# Mutational analysis of a minibinder against a DUF493 domain-containing protein

## The starting design

The target is a DUF493 domain-containing protein from Geovibrionaceae, and the sequence used may represent a single domain of it. The binder is a 94-residue minibinder. Every structure and binding outcome described here is computed, not measured.

Target sequence: MSETMKELMEFPVIYTFKAMGTNDRKFVNDIKRVFDSKTIDSLIEKPSSKGTYISVSVTTEVADYEELQQIYMSIKNVAGLKYHL

Starting design: GLVYYEKGNAKVEVEQFEKDGKAKGRVTISVRLKDEDELDRLDDILFDLLEEVHDAKSKKEREKILKKYGKKLVKFVKKHDKGDEYVYLTMNID

Predicted complex (target, then binder):
């Protein structure tokens, strides 16, 4: 996310975080745990065709830029992550 | 790199390099997508790439797979770089 895009965001915002990683209990649970303190509007898990990998998409209200950054930092630190959006 | 495409805001780069004696890959994509359906299609391509690389049994097979999916990603960004939602991602491949 560019610095310019961050400056243009208006909060609060309903935002979808998408994390892609290894398809195991620990990865999925660790992603879900990032959002333990939040009300979740939508949570979608989509395994890859052979089931080796999984996408976890979480939609939630983000109150401000600091919260957005904290969530991204938490996602980046989850073991098994391949990429995030 | 193995594959490189850049025109306007659309970009695909697929690289192979060595780290600690092991072959590594990196995929970088920039594209403007219309909606969630196009994002899901991009995800499907990336998941298939990860699955095939996971099953690769040699450096040569890995390189062939990276080139194959690099070309698919180029076709994808050429066809779909018509939306308002900017997507930029980097995926590291072990």
């Amino acid at each position: 996310m560019s610095e310019t895009m961050k400056e243009l965001m208006e909060f609060p915002v309903i935002y979808t975080f998408k994390a892609m990683g290894t398809n195991d209990r620990k990865f999925v649970n660790d992603i879900k745990r990032v959002f333990d303190s939040k009300t979740i509007d939508s949570l979608i898990e989509k395994p890859s065709s052979k089931g080796t990998y999984i996408s976890v998409s979480v939609t939630t209200e983000v109150a401000d830029y600091e919260e957005l950054q904290q969530i991204y930092m938490s996602i980046k630190n989850v073991a098994g992550l391949k990429y995030h959006l | 790199g193995l594959v490189y495409y850049e025109k306007g805001n659309a970009k695909v780069e697929v690289e192979q390099f060595e780290k600690d004696g092991k072959a590594k890959g990196r995929v970088t994509i920039s594209v403007r997508l219309k909606d969630e359906d196009e994002l899901d299609r991009l995800d499907d391509i990336l998941f298939d790439l990860l699955e095939e690389v996971h099953d690769a049994k040699s450096k040569k097979e890995r390189e062939k797979i990276l080139k194959k999916y690099g070309k698919k990603l180029v076709k994808f960004v050429k066809k779909h770089d018509k939306g308002d939602e900017y997507v930029y991602l980097t995926m590291n491949i072990d």

The binder lays helix 1 across the target's strands and an adjoining loop. At one end of the helix, E36 and D40 form salt bridges with target K18, and L39 rests against target K18 and L85. In the middle, D43 hydrogen-bonds to target Y83, L46 touches the same tyrosine, and D44 pairs with target K46. Binder F47 covers a patch around target M20 and Y53, while L50 lies against target Y53 and K82.

Farther along, binder E51, H54 and D55 meet the target segment from S48 to Y53. Strand 4 of the binder adds L89 and M91, both against target Y83, and the terminal D94 forms a salt bridge with target K82.

## The middle of helix 1

Trial 1 introduces D43→W, replacing the aspartate that hydrogen-bonds to target Y83. For this variant, the predicted binding affinity improves greatly, and it becomes the best design so far. The tryptophan lies against target K18, A19, M20, Y83, H84 and L85 and hydrogen-bonds to target S55. Elsewhere, binder L50 gains contact with target M20, while the links from binder L46 to target Y83 and binder D94 to target K82 disappear. The indole ring probably covers a broad, largely nonpolar surface that aspartate leaves unfilled, while still offering a hydrogen-bond donor.

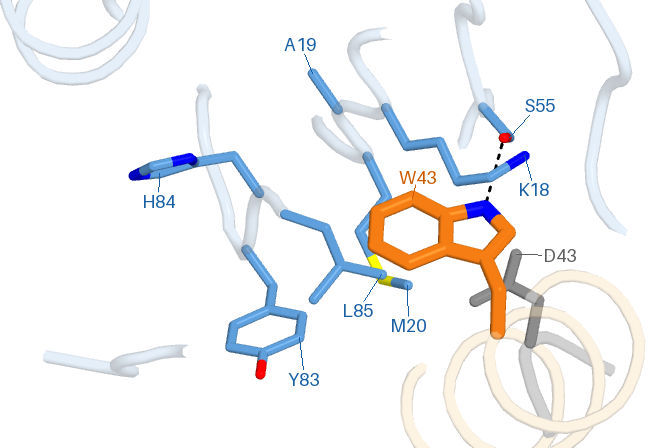
D43→W beside target K18, A19, M20, S55, Y83, H84 and L85, with the old side chain in gray, the new one in orange and target residues in blue. These views use one predicted model apiece and draw its polar contacts as dashes; the text goes by what most predictions agree on, which may be fewer bonds.

Trial 2 makes D44→Q at an aspartate that now only grazes target K46. With this mutation, the modelled complex seems more loosely bound, and D44 stays. The glutamine does form a hydrogen bond to K46, but it carries no charge. Electrostatic attraction to the lysine may be worth more here than a neutral hydrogen bond.

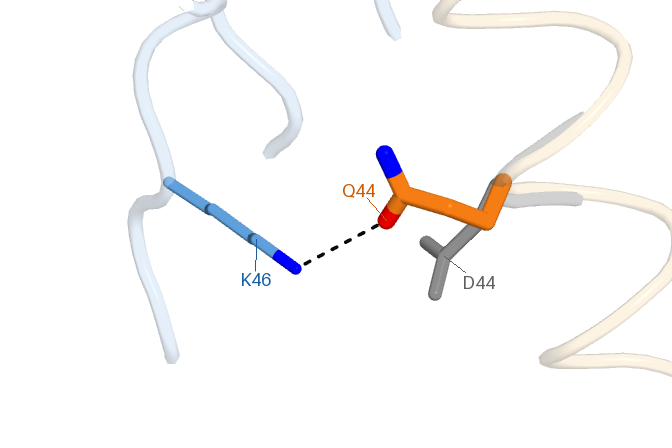
D44→Q next to target K46.

Trial 3 tests F47→H, where the phenylalanine contacts target M20, P47, S48, Y53, I54 and S55. Per the model, the mutation probably lowers affinity for the target sharply, and it is not kept. The prediction yields no reliable bound arrangement, so the histidine's contacts cannot be described. A plausible explanation is that this patch needs a hydrophobic side chain and poorly accommodates a buried polar imidazole.

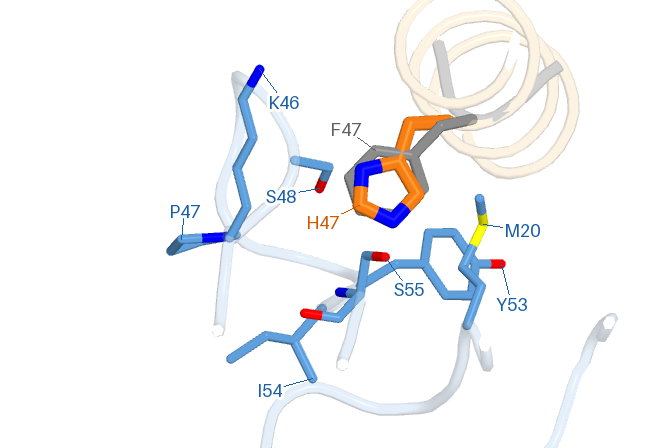
F47→H with target M20, K46, P47, S48, Y53, I54 and S55.

## Strand 4 and the surrounding scaffold

Trial 4 introduces T90→N in strand 4, where the threonine's backbone hydrogen-bonds to target S2 and to the backbone of target E3. For the T90→N variant, the computed affinity improves, and the mutation joins W43 in the best design so far. The asparagine keeps the backbone bond to E3 but not the one to S2. These contacts do not explain the gain, although a subtle change in how the strand sits is possible.

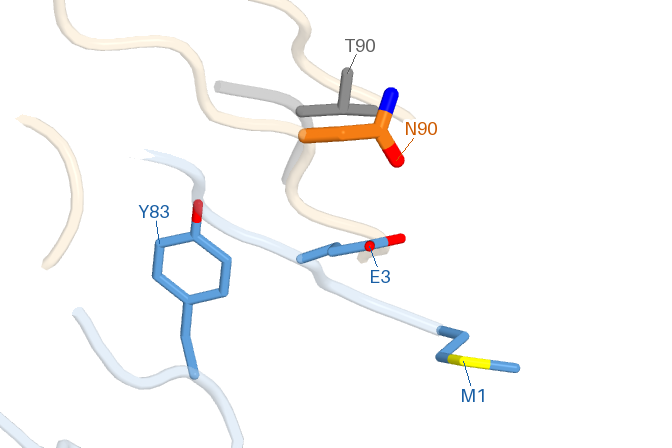
T90→N with target M1, E3 and Y83.

Trial 5 makes I65→V in helix 2, at a residue with no persistent contact with the target. The predicted complex seems about as tightly bound as before, and I65 is retained. Valine also stays clear of the target. Removing one carbon from a hydrophobic side chain away from the interface apparently matters little.

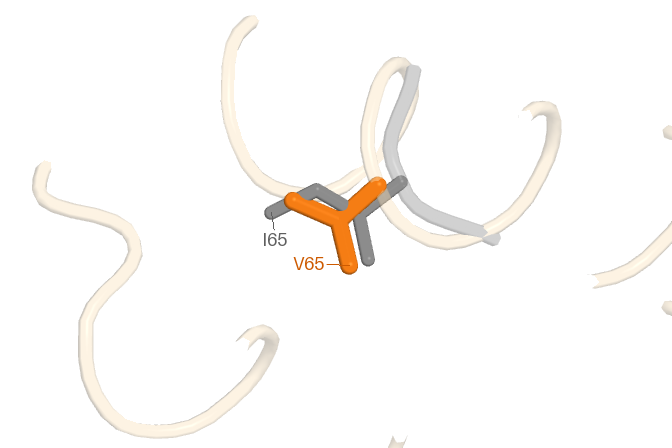
I65→V, with no target residue near enough to be drawn.

Trial 6 tests M91→L in strand 4, where the methionine rests against target Y83. Per the model, this probably lowers affinity by a large margin, so M91 stays. Leucine still touches Y83, and the contacts alone do not account for the drop. The flexible, unbranched methionine may fit this space in a way that a branched side chain cannot.

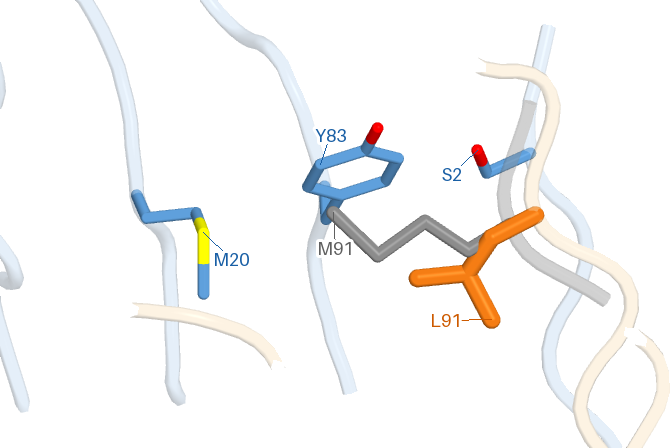
M91→L with target S2, M20 and Y83.

Trial 7 introduces Y4→H in strand 1, at a tyrosine that does not consistently reach the target. For this variant, the predicted affinity holds roughly steady, and the mutation is not carried forward. Histidine makes no lasting target contact either, which is consistent with a position that has little role in recognition.

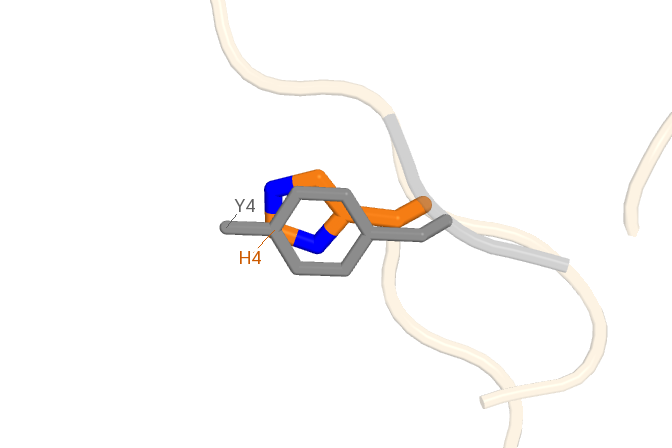
Y4→H, with no target residue in range of the close-up.

Trial 8 makes Y86→F in strand 4, where the tyrosine lies against target E7. With Y86→F, the modelled complex seems about equally tightly bound, and Y86 remains. The phenylalanine loses the E7 contact and only brushes target M5. Neither the hydroxyl group nor this peripheral contact appears to contribute much.

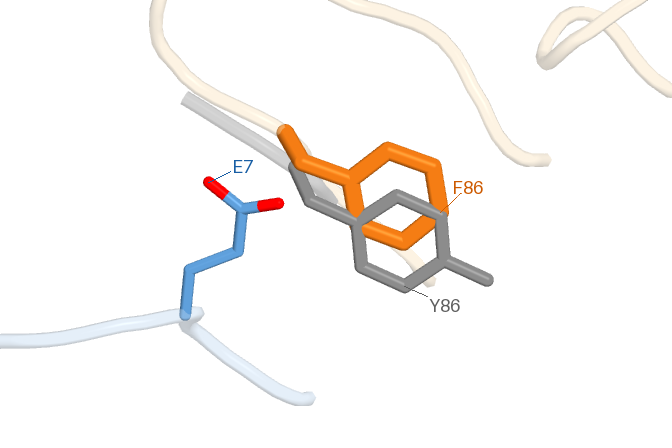
Y86→F beside target E7.

## Helix 1 and strand 4 against the target's sheet

Trial 9 tests F47→L, again replacing the ring that contacts target M20, P47, S48, Y53, I54 and S55. Per the model, the mutation probably boosts affinity, and it joins W43 and N90 in the best design so far. Leucine keeps M20, S48, Y53 and I54 but gives up P47 and S55. Binder D44 now forms a salt bridge with target K46, and binder D48 hydrogen-bonds to the backbone of target S49. Binder L39 and L50 lose touch with target L85 and M20, respectively.

The smaller side chain may let the helix settle toward its polar partners while still covering the hydrophobic patch. Taken with the histidine result, this suggests that nonpolar character matters more at position 47 than an aromatic ring.

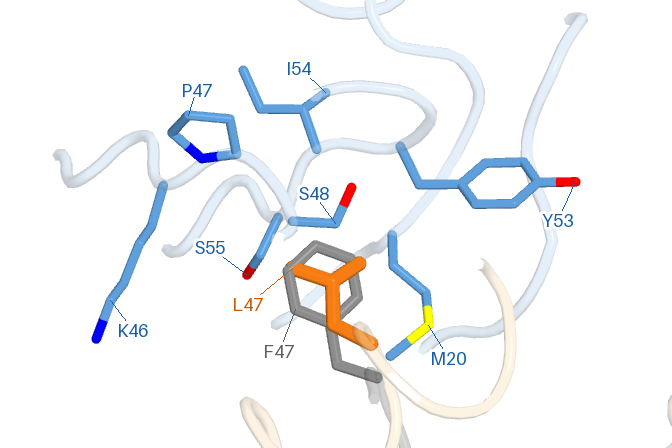
F47→L with target M20, K46, P47, S48, Y53, I54 and S55.

Trial 10 introduces M91→V at the methionine that contacts target Y83. For the M91→V variant, the computed affinity declines, and the mutation is set aside. Valine still reaches Y83, and binder L39 and L50 regain their contacts with target L85 and M20. The contacts again give no clear cause, but valine, like leucine, is branched and shorter than methionine, so it may fill the space less well.

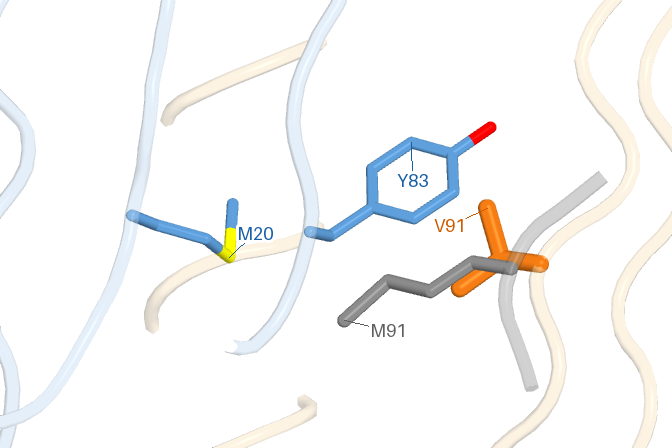
M91→V with target M20 and Y83.

Trial 11 makes D48→G in helix 1, where the aspartate hydrogen-bonds to target S49, including its backbone. The predicted complex seems just about as tightly bound, and D48 is retained. Glycine has no lasting target contact, and binder L47 and E51 lose touch with target I54 and Y53, respectively, while the L39 and L50 contacts seen in trial 10 return. The bonds to S49 appear dispensable, perhaps because water can replace them or because the restored packing compensates.

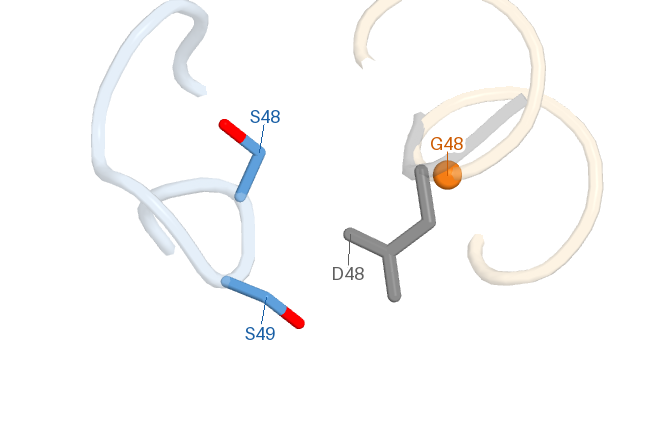
D48→G beside target S48 and S49.

Trial 12 tests D44→E, at an aspartate that now packs against target K46 and forms a salt bridge with it. Per the model, this probably does little to alter affinity, and D44 stays. Glutamate preserves both interactions. Since the similarly sized but neutral glutamine fares worse in trial 2, charge appears more important than length here, though that trial precedes F47→L.

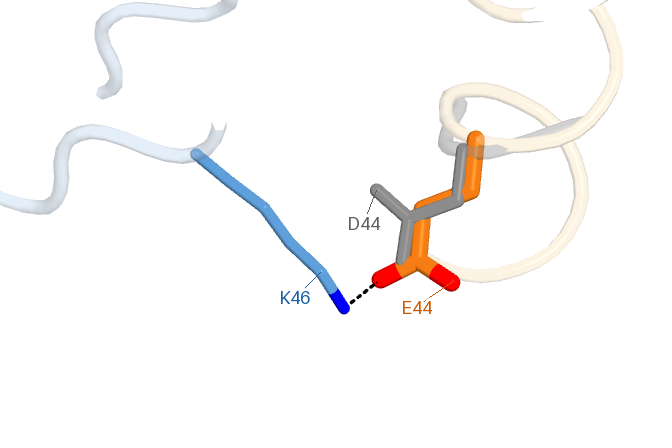
D44→E next to target K46.

Trial 13 revisits M91→L, now with L47 in the binder and the methionine still against target Y83. For this variant, the predicted affinity declines, though less steeply than in trial 6, and M91 is kept. Leucine contacts Y83, but binder L89 loses its packing on that residue and N90 loses a backbone hydrogen bond to it. Binder E51 also parts from target Y53, while L39 gains target L85 and L50 gains target M20 and Y83. These shifts suggest that methionine helps seat strand 4 against the tyrosine.

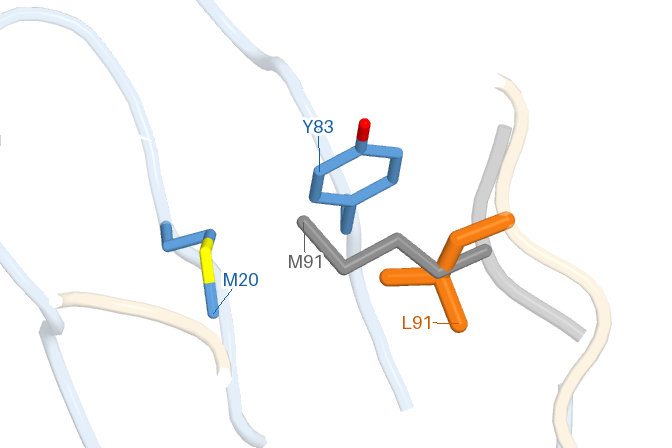
M91→L in the L47-containing binder, with target M20 and Y83.

## The binding face of helix 1

Trial 14 makes L50→D, replacing a leucine that lies against target Y53 and K82. With L50→D, the modelled complex seems much more loosely bound, and the mutation is discarded. The aspartate touches Y53, K82 and Y83 of the target and forms a salt bridge with K82. Binder L89 shifts from target Y83 to L85, which binder L39 also contacts. The new ion pair probably cannot repay the cost of removing water from a carboxylate and losing hydrophobic packing beside the tyrosines.

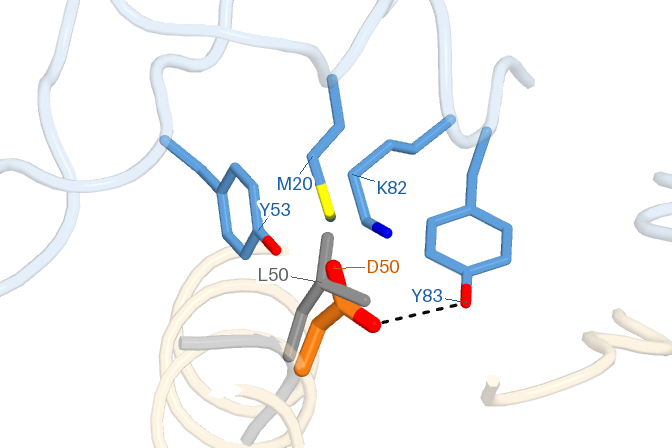
L50→D with target M20, Y53, K82 and Y83.

Trial 15 tests L47→A, where the leucine contacts target M20, S48, Y53 and I54. Per the model, the mutation probably lowers affinity severely, so L47 stays. Alanine reaches only M20, and binder L50 trades target K82 for M20. A methyl group likely leaves the patch underfilled. Across the variants, position 47 appears to need substantial nonpolar bulk, with leucine fitting better than phenylalanine.

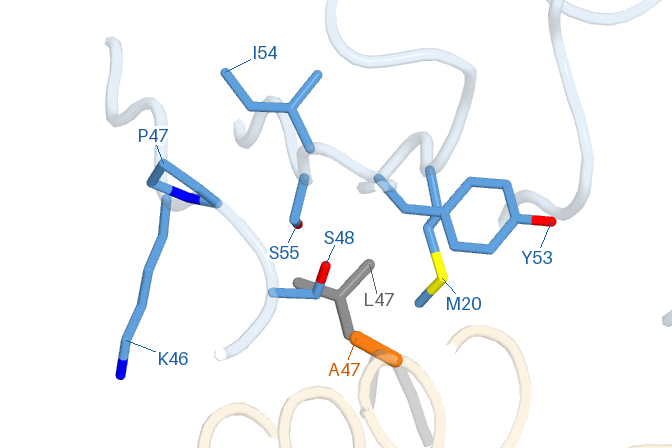
L47→A with target M20, K46, P47, S48, Y53, I54 and S55.

Trial 16 introduces E51→D. The glutamate hydrogen-bonds to target S48 and T52 and to the backbone from S49 through T52, and it packs against target S48, K50, T52 and Y53. For the E51→D variant, the computed affinity holds about steady, and E51 is retained. Aspartate keeps the hydrogen bonds except that to G51 and loses the packing on T52 and Y53, while binder L39 and L50 regain target L85 and M20. The shorter side chain apparently still places its carboxylate among the loop's hydrogen-bond donors.

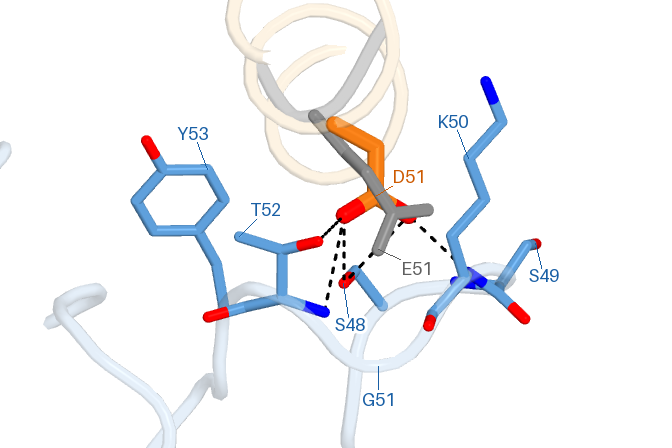
E51→D with target S48, S49, K50, G51, T52 and Y53.

Trial 17 makes E36→S, at a glutamate that now touches and hydrogen-bonds to target T16. With this mutation, the predicted complex seems about as tightly bound, and E36 stays. Serine makes no persistent target contact. The T16 interaction lies at the rim of the interface and probably adds little.

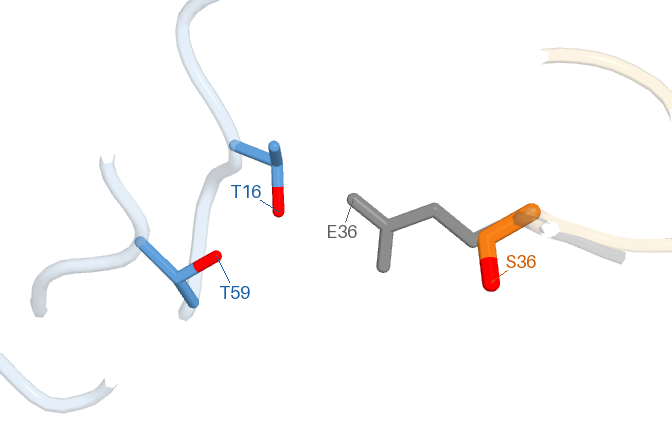
E36→S with target T16 and T59.

## The resulting design

The best design overall comes from trial 9 and carries D43→W, F47→L and T90→N. It is predicted to bind far better than the starting design, and its interface is modelled with confidence.

Final design: GLVYYEKGNAKVEVEQFEKDGKAKGRVTISVRLKDEDELDRLWDILLDLLEEVHDAKSKKEREKILKKYGKKLVKFVKKHDKGDEYVYLNMNID

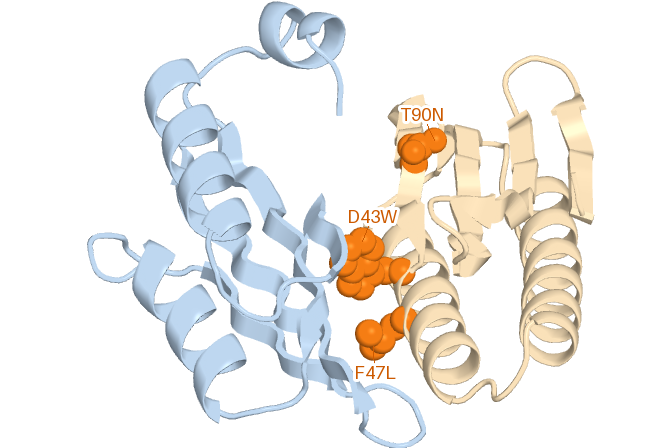
The final complex, with the target in pale blue, the binder in pale orange and side chains that differ from the start as orange spheres.

## What the target wants from a binder

The predictions favor a hydrophobic center on helix 1. Position 43 does best with tryptophan, spanning target K18 to M20 and Y83 to L85 and hydrogen-bonding to target S55. Position 47 favors leucine against target M20 and Y53, and position 50 favors leucine over aspartate beside target Y53 and K82. On strand 4, methionine is preferred at 91 against target Y83, and asparagine is preferred to threonine at 90 for reasons that remain unclear.

Around this center, the predictions favor an acidic residue at 44 facing target K46 and accept either acid at 51 against the target's S48 to T52 segment. Binder D40 and D55 pair with target K18 and K50, but their contributions are untested. The substitutions tried at binder positions 4, 36, 48, 65 and 86 have little predicted effect.

The changes to avoid are a polar or very small residue at 47, a carboxylate at 50, loss of charge at 44, and leucine or valine at 91. In these models, an added hydrogen bond or salt bridge is no assurance of tighter binding, and well-fitted nonpolar packing at the center matters more than polar contacts at the rim.